Mutating a nanobody against a tetratricopeptide repeat protein

The target was a tetratricopeptide repeat protein from Oscillatoriales, or possibly one domain of it: MNYIEKAIATSVISAAIGGLIGACSAQEPKILINQKMGEHFYNRGLERLEKRDYQGAIADFNEVIRRQSSNYLAYTNRCVARFKIGEIQTAIADCDRAVQLNPKDGDARYKRGNLRIYIGNKQGAIEDLQTAALIYQQEGNMPRYQDAMEKYQKYSKDITQDGNI

The starting nanobody, numbered sequentially along its chain rather than by an antibody scheme, was: QVQLQESGGGLEQPGGSLRLSCATSGVLVSDYNVGWYRQAPGKQRELVATFFSSGNTIYADFVEGRFTISRDNAKNTVYLQMNGLRPEDTAVYYCHAIRLNSARKTIEEYWGQGTQVTVSS

Predicted structure:
Amino acid sequence: MNYIEKAIATSVISAAIGGLIGACSAQEPKILINQKMGEHFYNRGLERLEKRDYQGAIADFNEVIRRQSSNYLAYTNRCVARFKIGEIQTAIADCDRAVQLNPKDGDARYKRGNLRIYIGNKQGAIEDLQTAALIYQQEGNMPRYQDAMEKYQKYSKDITQDGNI
Amino acid sequence: QVQLQESGGGLEQPGGSLRLSCATSGVLVSDYNVGWYRQAPGKQRELVATFFSSGNTIYADFVEGRFTISRDNAKNTVYLQMNGLRPEDTAVYYCHAIRLNSARKTIEEYWGQGTQVTVSS
Repeated sequence: MNYIEKAIATSVISAAIGGLIGACSAQEPKILINQKMGEHFYNRGLERLEKRDYQGAIADFNEVIRRQSSNYLAYTNRCVARFKIGEIQTAIADCDRAVQLNPKDGDARYKRGNLRIYIGNKQGAIEDLQTAALIYQQEGNMPRYQDAMEKYQKYSKDITQDGNI
Repeated sequence: QVQLQESGGGLEQPGGSLRLSCATSGVLVSDYNVGWYRQAPGKQRELVATFFSSGNTIYADFVEGRFTISRDNAKNTVYLQMNGLRPEDTAVYYCHAIRLNSARKTIEEYWGQGTQVTVSS
């Protein structure tokens, strides 16, 4: 249990016990309410992505980020939705932010790598795919490791052929 | 001045075929990743397919093998062969070209004006 979870639990217990429990227990901490609303929007955003409602997913991830500005999962998924509808500049910004917030998230690296392929940032794509492969290997996720490695090898060869490096 | 000119849209019956063309001027089509997005009335725009400058291709899952993207460097044109058309393929189809300009560290992005594809129900 992280520090924030411990702080929330302590605050709830204090509200339930406080004087005269009725007065304190009538209110939840704003942190807990905000966290519950963030989870609602995040989960609905994922459902909307699955249904290819990309604009609805973006709106939900906007709400997650407004409430939890460091939620790297929301940035990762908003990046995907924005890419799917052709909002490439903002997708790049979202994927960059996701990796900045958690450099060891293999999915964020993998998705930024794919976006970098799409825009022709071949060197950046190679770096992200290689990093994603290492993370997936450390996690024992061999199917994703193999997929990331195949893309890495493919685009390393393409850079040599295209750029006359 | 870079221009992307779409053509080849029209009205088809379910199961029919169309070939969309994106004729490019002002740049070499082979220097860009060139592809197609589509937008149905009241719906969001969505990626259909891309032909990378390297010759690699990607397709959206909904294509299900029905469409083929190709490039003709001599004509400076990218094509989308659309077979097995369905009513849900009804949309405006937009050509899209993008690349990273490594020297300037800028993204060069161009959109066509779109061509209508209509598949009767």

All structures and effects on binding described here came from computation, not from measurement.

The first candidate carried Ile98→Arg in the binder's CDR3, which was predicted to be highly detrimental to binding relative to the starting design. Ile98 had packed against the target's Ile88, Tyr118 and Ile119, whereas the arginine variant could not be placed on the target with confidence. A charged group is costly to bury among hydrophobic side chains, which may explain the loss.

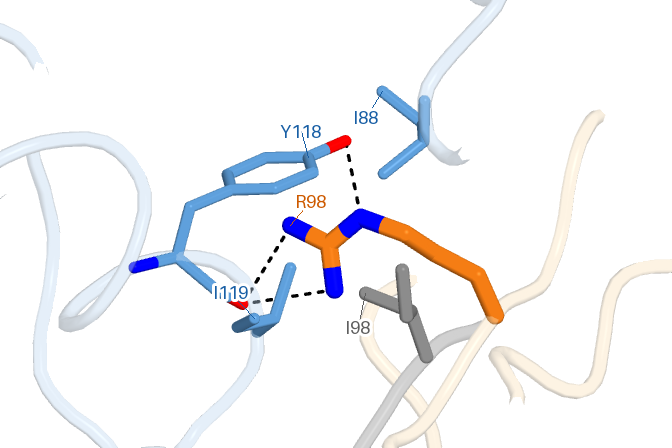
Ile98→Arg beside the target's Ile88, Tyr118 and Ile119, with the old side chain in gray, the new one in orange and target residues in blue. These views use one predicted model apiece and draw its polar contacts as dashes; the text goes by what most predictions agree on, which may be fewer bonds.

The short version for Ile98→Trp, at the same position, was likely much worse binding. Again no reliable binding arrangement emerged. Tryptophan is hydrophobic, so nonpolar character alone was apparently not enough: its broad, rigid ring system probably did not fit where isoleucine had.

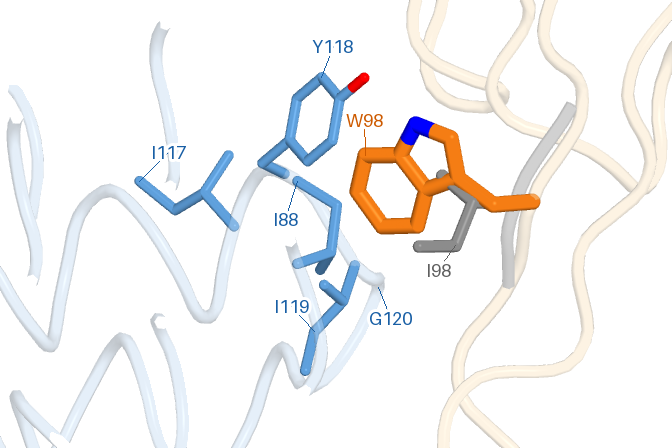
Ile98→Trp, laid onto the earlier design's pose, with the target's Ile88, Tyr118 and Ile119.

With Thr50→Gln in CDR2, the nanobody was predicted to bind less strongly than the starting design. The short, branched threonine had rested against the target's Tyr118. Glutamine is longer and more flexible and may have been hard to accommodate beside that ring, although the modelled complex was too uncertain to show its contacts.

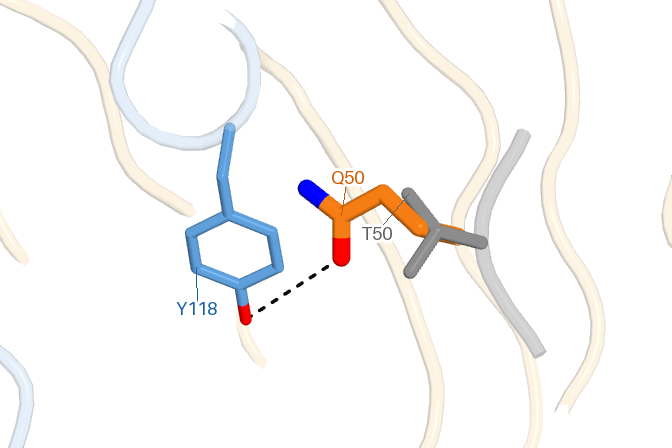
Thr50→Gln next to the target's Tyr118.

The next candidate combined Asn56→Ser in CDR2 with Ile98→Leu, and it likely ranked far below the starting design as a binder. Asn56 had packed on the target's Lys154 and hydrogen-bonded to its Asp158, while Ile98 had occupied the hydrophobic patch. The variant gave no dependable pose. Serine has a shorter reach than asparagine, and leucine branches at a different carbon from isoleucine, so either mutation, or both, could have been responsible.

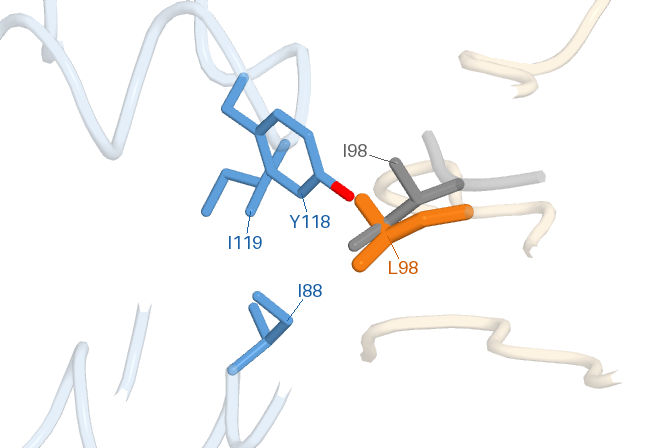
Ile98→Leu with the target's Ile88, Tyr118 and Ile119.

For Arg99→Ile in CDR3, predicted binding deteriorated versus the starting design. Arg99 had only grazed the target's Ile119, and the variant's position on the target was uncertain. So small a contact did not explain the result; the arginine may instead have helped to shape its own loop.

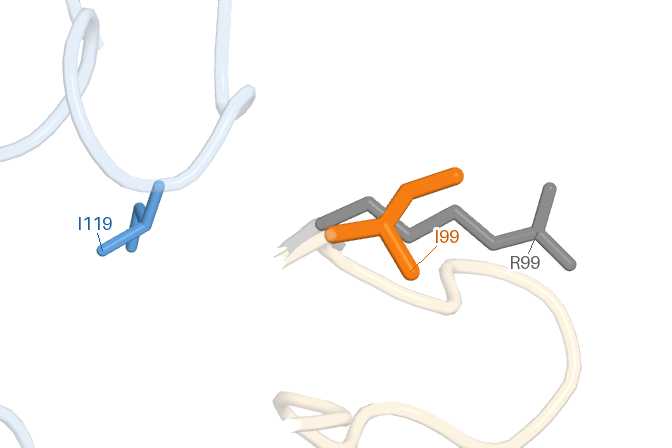
Arg99→Ile, laid onto the earlier design's pose, near the target's Ile119.

After Asn33→Trp in CDR1, the binder was expected to hold the target far more loosely than the starting design did. Asn33 had hydrogen-bonded to the backbone of the target's Ile117 and Tyr118. No trustworthy pose was found with tryptophan, which was probably too bulky for a site so close to the target's main chain.

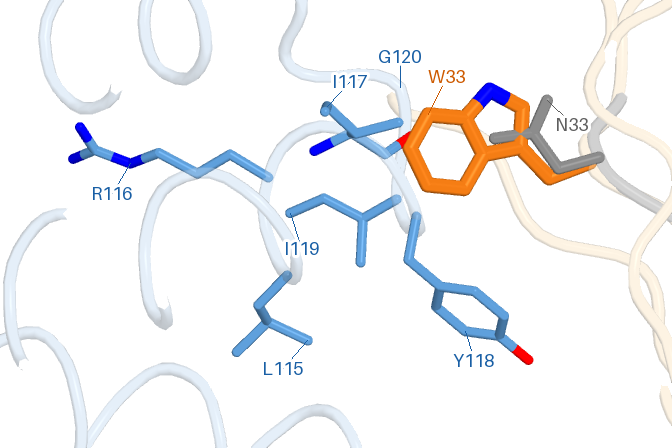
Asn33→Trp, laid onto the earlier design's pose, alongside the target's residues Leu115 to Gly120.

His96→Tyr in CDR3 was likely to be very harmful to binding, relative to the starting design. The histidine had both packed against and hydrogen-bonded to the target's Tyr118, while the tyrosine variant lacked a credible docking position. Both side chains are aromatic and polar, but the size of histidine's ring and the placement of its nitrogens may have been what let it make both interactions at once.

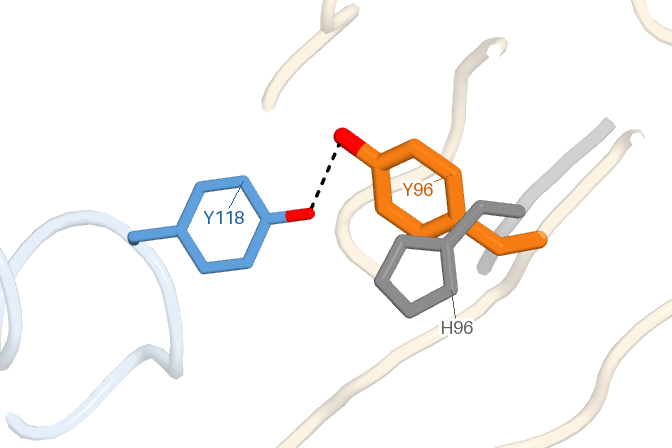
His96→Tyr beside the target's Tyr118.

For Ser53→Asn in CDR2, the verdict was likely much better binding. Neither serine nor asparagine made a steady contact with the target, so the contacts did not account for the gain. An effect on the conformation of the loop was possible, since asparagine is often comfortable in turns. This candidate became the best design so far, and Asn53 was carried forward.

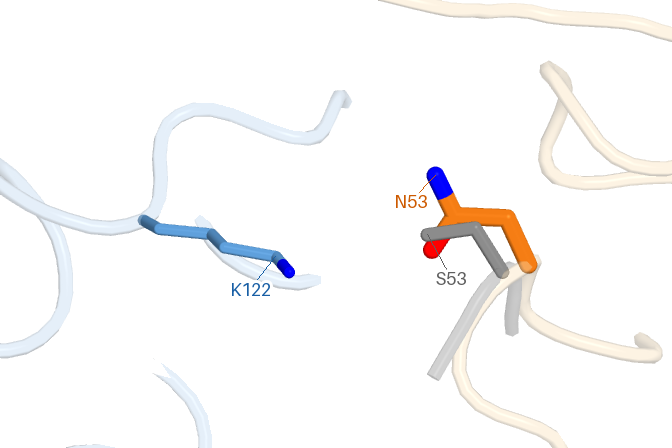
Ser53→Asn near the target's Lys122.

The His96→Asp variant was modelled as binding far less strongly than the best design so far. The nanobody adopted a different pose, in which Asp96 had given up histidine's contacts with the target's Tyr118. It instead formed salt bridges with the target's Arg52 and Lys84, plus a backbone hydrogen bond to that arginine. These attractive-looking charge pairs evidently did not make up for leaving the original arrangement, which again suggested a specific fit between histidine and Tyr118.

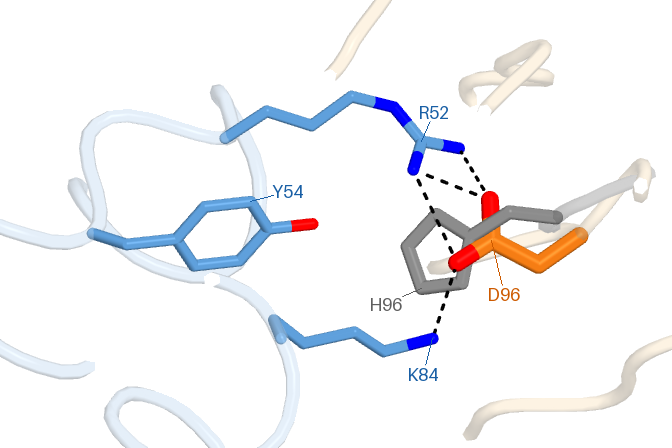
His96→Asp, with the old binder laid onto the new pose, and the target's Arg52, Tyr54 and Lys84.

With Leu100→Pro and Glu109→Val together in CDR3, the binder likely ranked below the best design so far. Leu100 had made a backbone-to-backbone hydrogen bond with the target's Ile119 and packed on its Asn121. Proline, which has no backbone NH to donate, lost that bond and lay against the target's Gly120 instead. Glu109 had packed on the target's Ile88, whereas valine only brushed its Gln89, and the binder's Phe62 also lost contact with the target's Arg52. The missing backbone bond was a plausible cause, but the two mutations could not be judged separately.

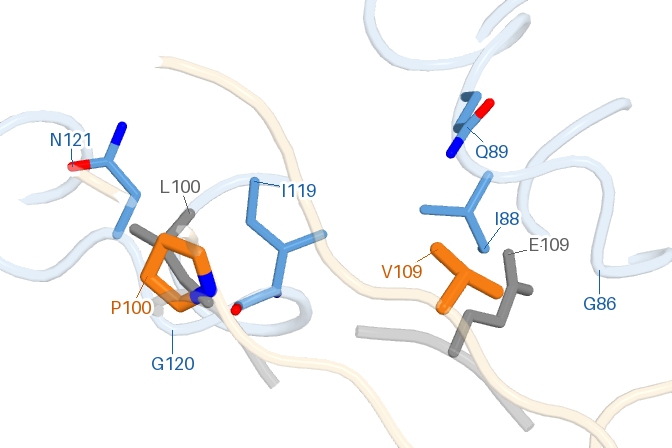
Leu100→Pro and Glu109→Val with the target's Ile88, Gln89, Ile119, Gly120 and Asn121.

With Phe52→Leu in CDR2, computed binding improved over the best design so far. Phenylalanine had packed on the target's Ile117 and Tyr118; leucine kept Ile117 and touched Tyr155 in place of Tyr118. Nearby, the binder's Asn53 gained a hydrogen bond to the target's Lys122 and its Ser54 gained one to Asp158, while the framework residue Tyr37 packed on the target's Tyr118. The smaller hydrophobic side chain may have let the loop settle so that its polar neighbors reached their partners. Leu52 was kept alongside Asn53.

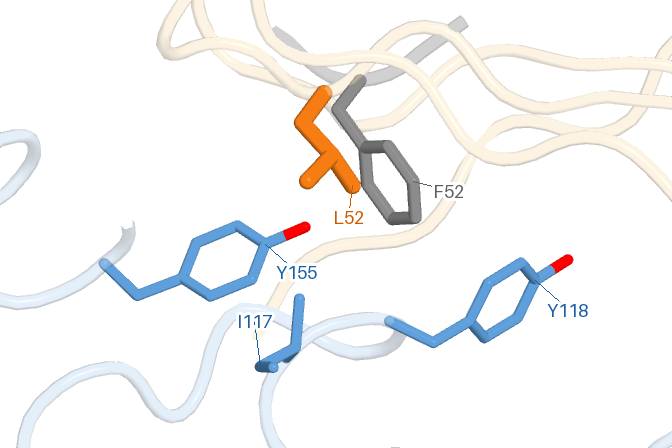
Phe52→Leu among the target's Ile117, Tyr118 and Tyr155.

After Leu100→Tyr and Ile107→Val in CDR3, the nanobody was predicted to grip the target more tightly than the best design so far. Tyr100 retained the backbone hydrogen bond with the target's Ile119 and extended the packing from Asn121 alone to Ile119, Gly120 and Asn121. Val107 touched the target's Ile92 and Ile119, just as isoleucine had. A flat ring can cover the surface exposed around a glycine, which might explain the gain, though neither mutation was tested alone. Both were carried forward.

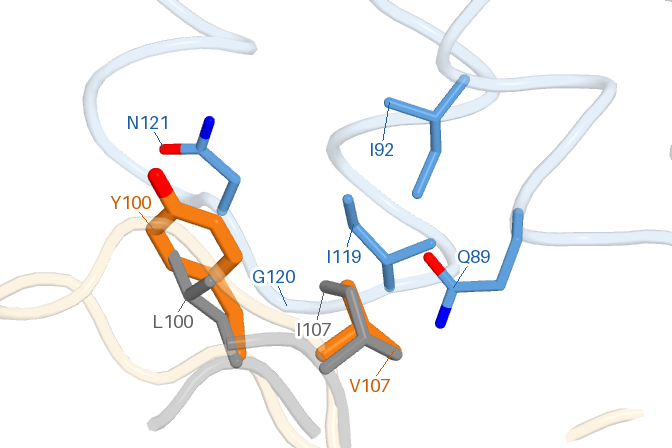
Leu100→Tyr and Ile107→Val with the target's Ile92, Ile119, Gly120 and Asn121.

Ser54→Glu in CDR2 was likely neutral for binding, relative to the best design so far. Serine had packed on and hydrogen-bonded to the target's Asp158. Glutamate lost that bond and brought a like charge close to the aspartate, but it packed on the target's Lys122. Elsewhere, the binder's Ile58 gained packing on the target's Tyr118 as Tyr37 lost it. The gains and losses may have roughly cancelled, and Ser54 stayed.

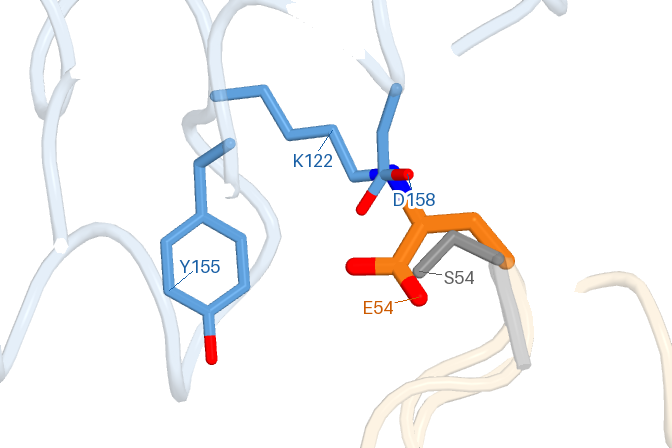
Ser54→Glu with the target's Lys122, Tyr155 and Asp158.

Tyr100→Trp came down to likely no change in binding. Tryptophan preserved the backbone hydrogen bond with the target's Ile119 and covered the same three residues, Ile119, Gly120 and Asn121. This site appeared to accept either aromatic side chain, with nothing extra for the larger one to reach. Tyrosine was retained.

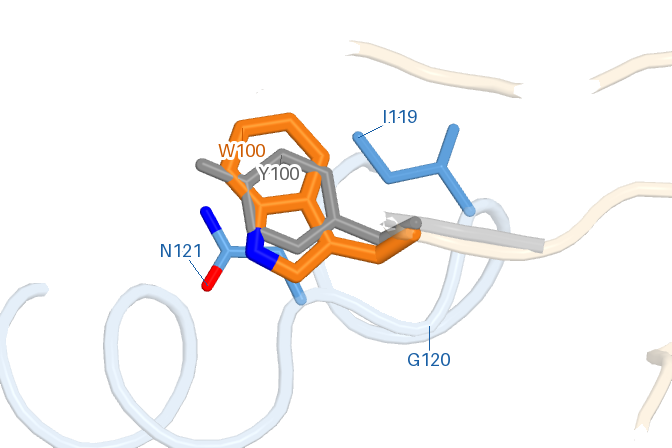
Tyr100→Trp against the target's Ile119, Gly120 and Asn121.

The Asn33→Ser variant was expected to bind about as strongly as the best design so far. Serine made the same hydrogen bond to the backbone of the target's Tyr118 that asparagine made in that design. Other contacts shuffled: the binder's Leu52 and Ile58 gained packing on Tyr118 while Tyr37 lost it, Leu52 left the target's Tyr155, and Asn53 lost its bond to the target's Lys122. Taken with the tryptophan result, this suggested that position 33 suited a small hydrogen-bonding side chain. Asn33 remained in place.

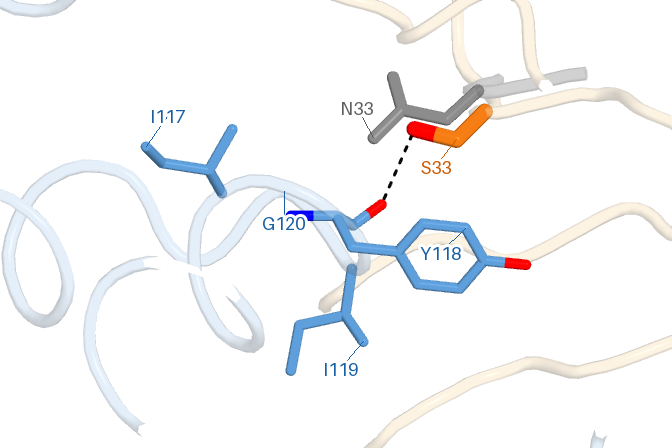
Asn33→Ser near the target's Ile117, Tyr118, Ile119 and Gly120.

With Tyr100→Lys and Val107→Ile, the binder likely fell below the best design so far. Lys100 kept the backbone bond with the target's Ile119, and it hydrogen-bonded to and packed on Asn121, but it gave up the ring's packing on Ile119 and Gly120. Ile107 touched the target's Ile119 but not Ile92, although isoleucine had reached both in an earlier design. The added hydrogen bond apparently did not offset the reduced packing, but the cost could not be assigned to one mutation. Neither was adopted.

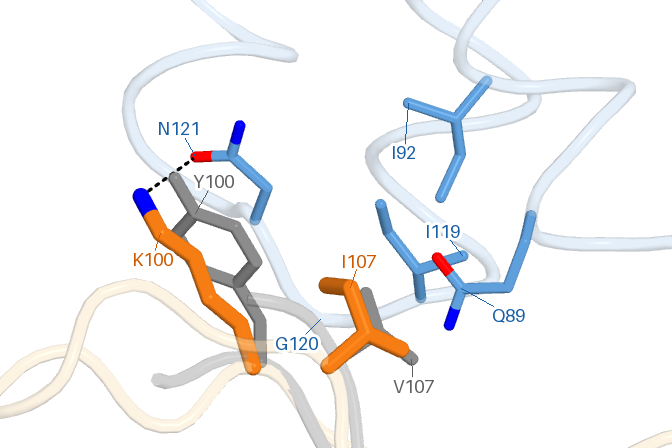
Tyr100→Lys and Val107→Ile with the target's Ile92, Ile119, Gly120 and Asn121.

The best design overall carried Phe52→Leu, Ser53→Asn, Leu100→Tyr and Ile107→Val. It had a confidently modelled interface and was predicted to bind far better than the starting nanobody.

Its sequence was: QVQLQESGGGLEQPGGSLRLSCATSGVLVSDYNVGWYRQAPGKQRELVATFLNSGNTIYADFVEGRFTISRDNAKNTVYLQMNGLRPEDTAVYYCHAIRYNSARKTVEEYWGQGTQVTVSS

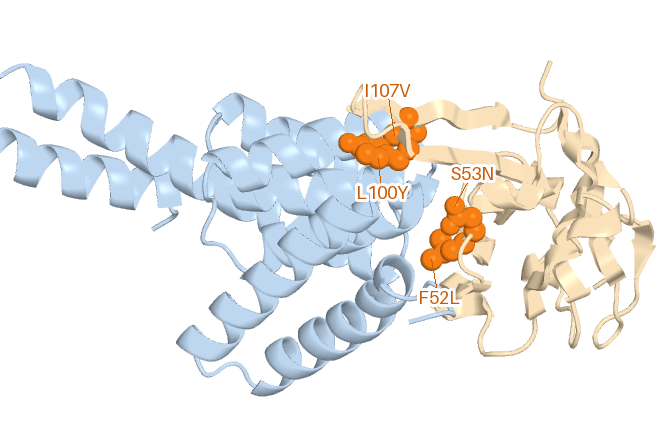
The whole final complex, with the target in pale blue, the binder in pale orange and the side chains that differ from the start as orange spheres.

The predictions favored a binder fitted closely around the target's Tyr118 and the neighboring Ile88 and Ile119. On the binder, that meant isoleucine at 98 for hydrophobic packing, histidine at 96 for packing and hydrogen bonding, compact threonine at 50, and asparagine or serine at 33 to meet the target's backbone. The framework supplied much of the remaining interface, though it was never varied: Tyr37, Gln44, Arg45, Leu47 and Trp111 met the target's stretches from Arg52 to Gln55 and from Phe83 to Gly86, and Glu46 formed a salt bridge with the target's Arg52.

Around that core, the predictions favored leucine over phenylalanine at binder position 52 and asparagine at 53, with Ser54 and Asn56 hydrogen-bonding to the target's Asp158, although glutamate was tolerated at 54. In CDR3 they favored an aromatic residue at 100 that kept the backbone bond to the target's Ile119, accompanied by valine at 107 against the target's Ile92. They argued against larger side chains at 33, 50, 96 and 98, against arginine at 98 or aspartate at 96, and against isoleucine in place of Arg99. Proline and lysine at 100 also called for caution, though each was seen only alongside a second mutation.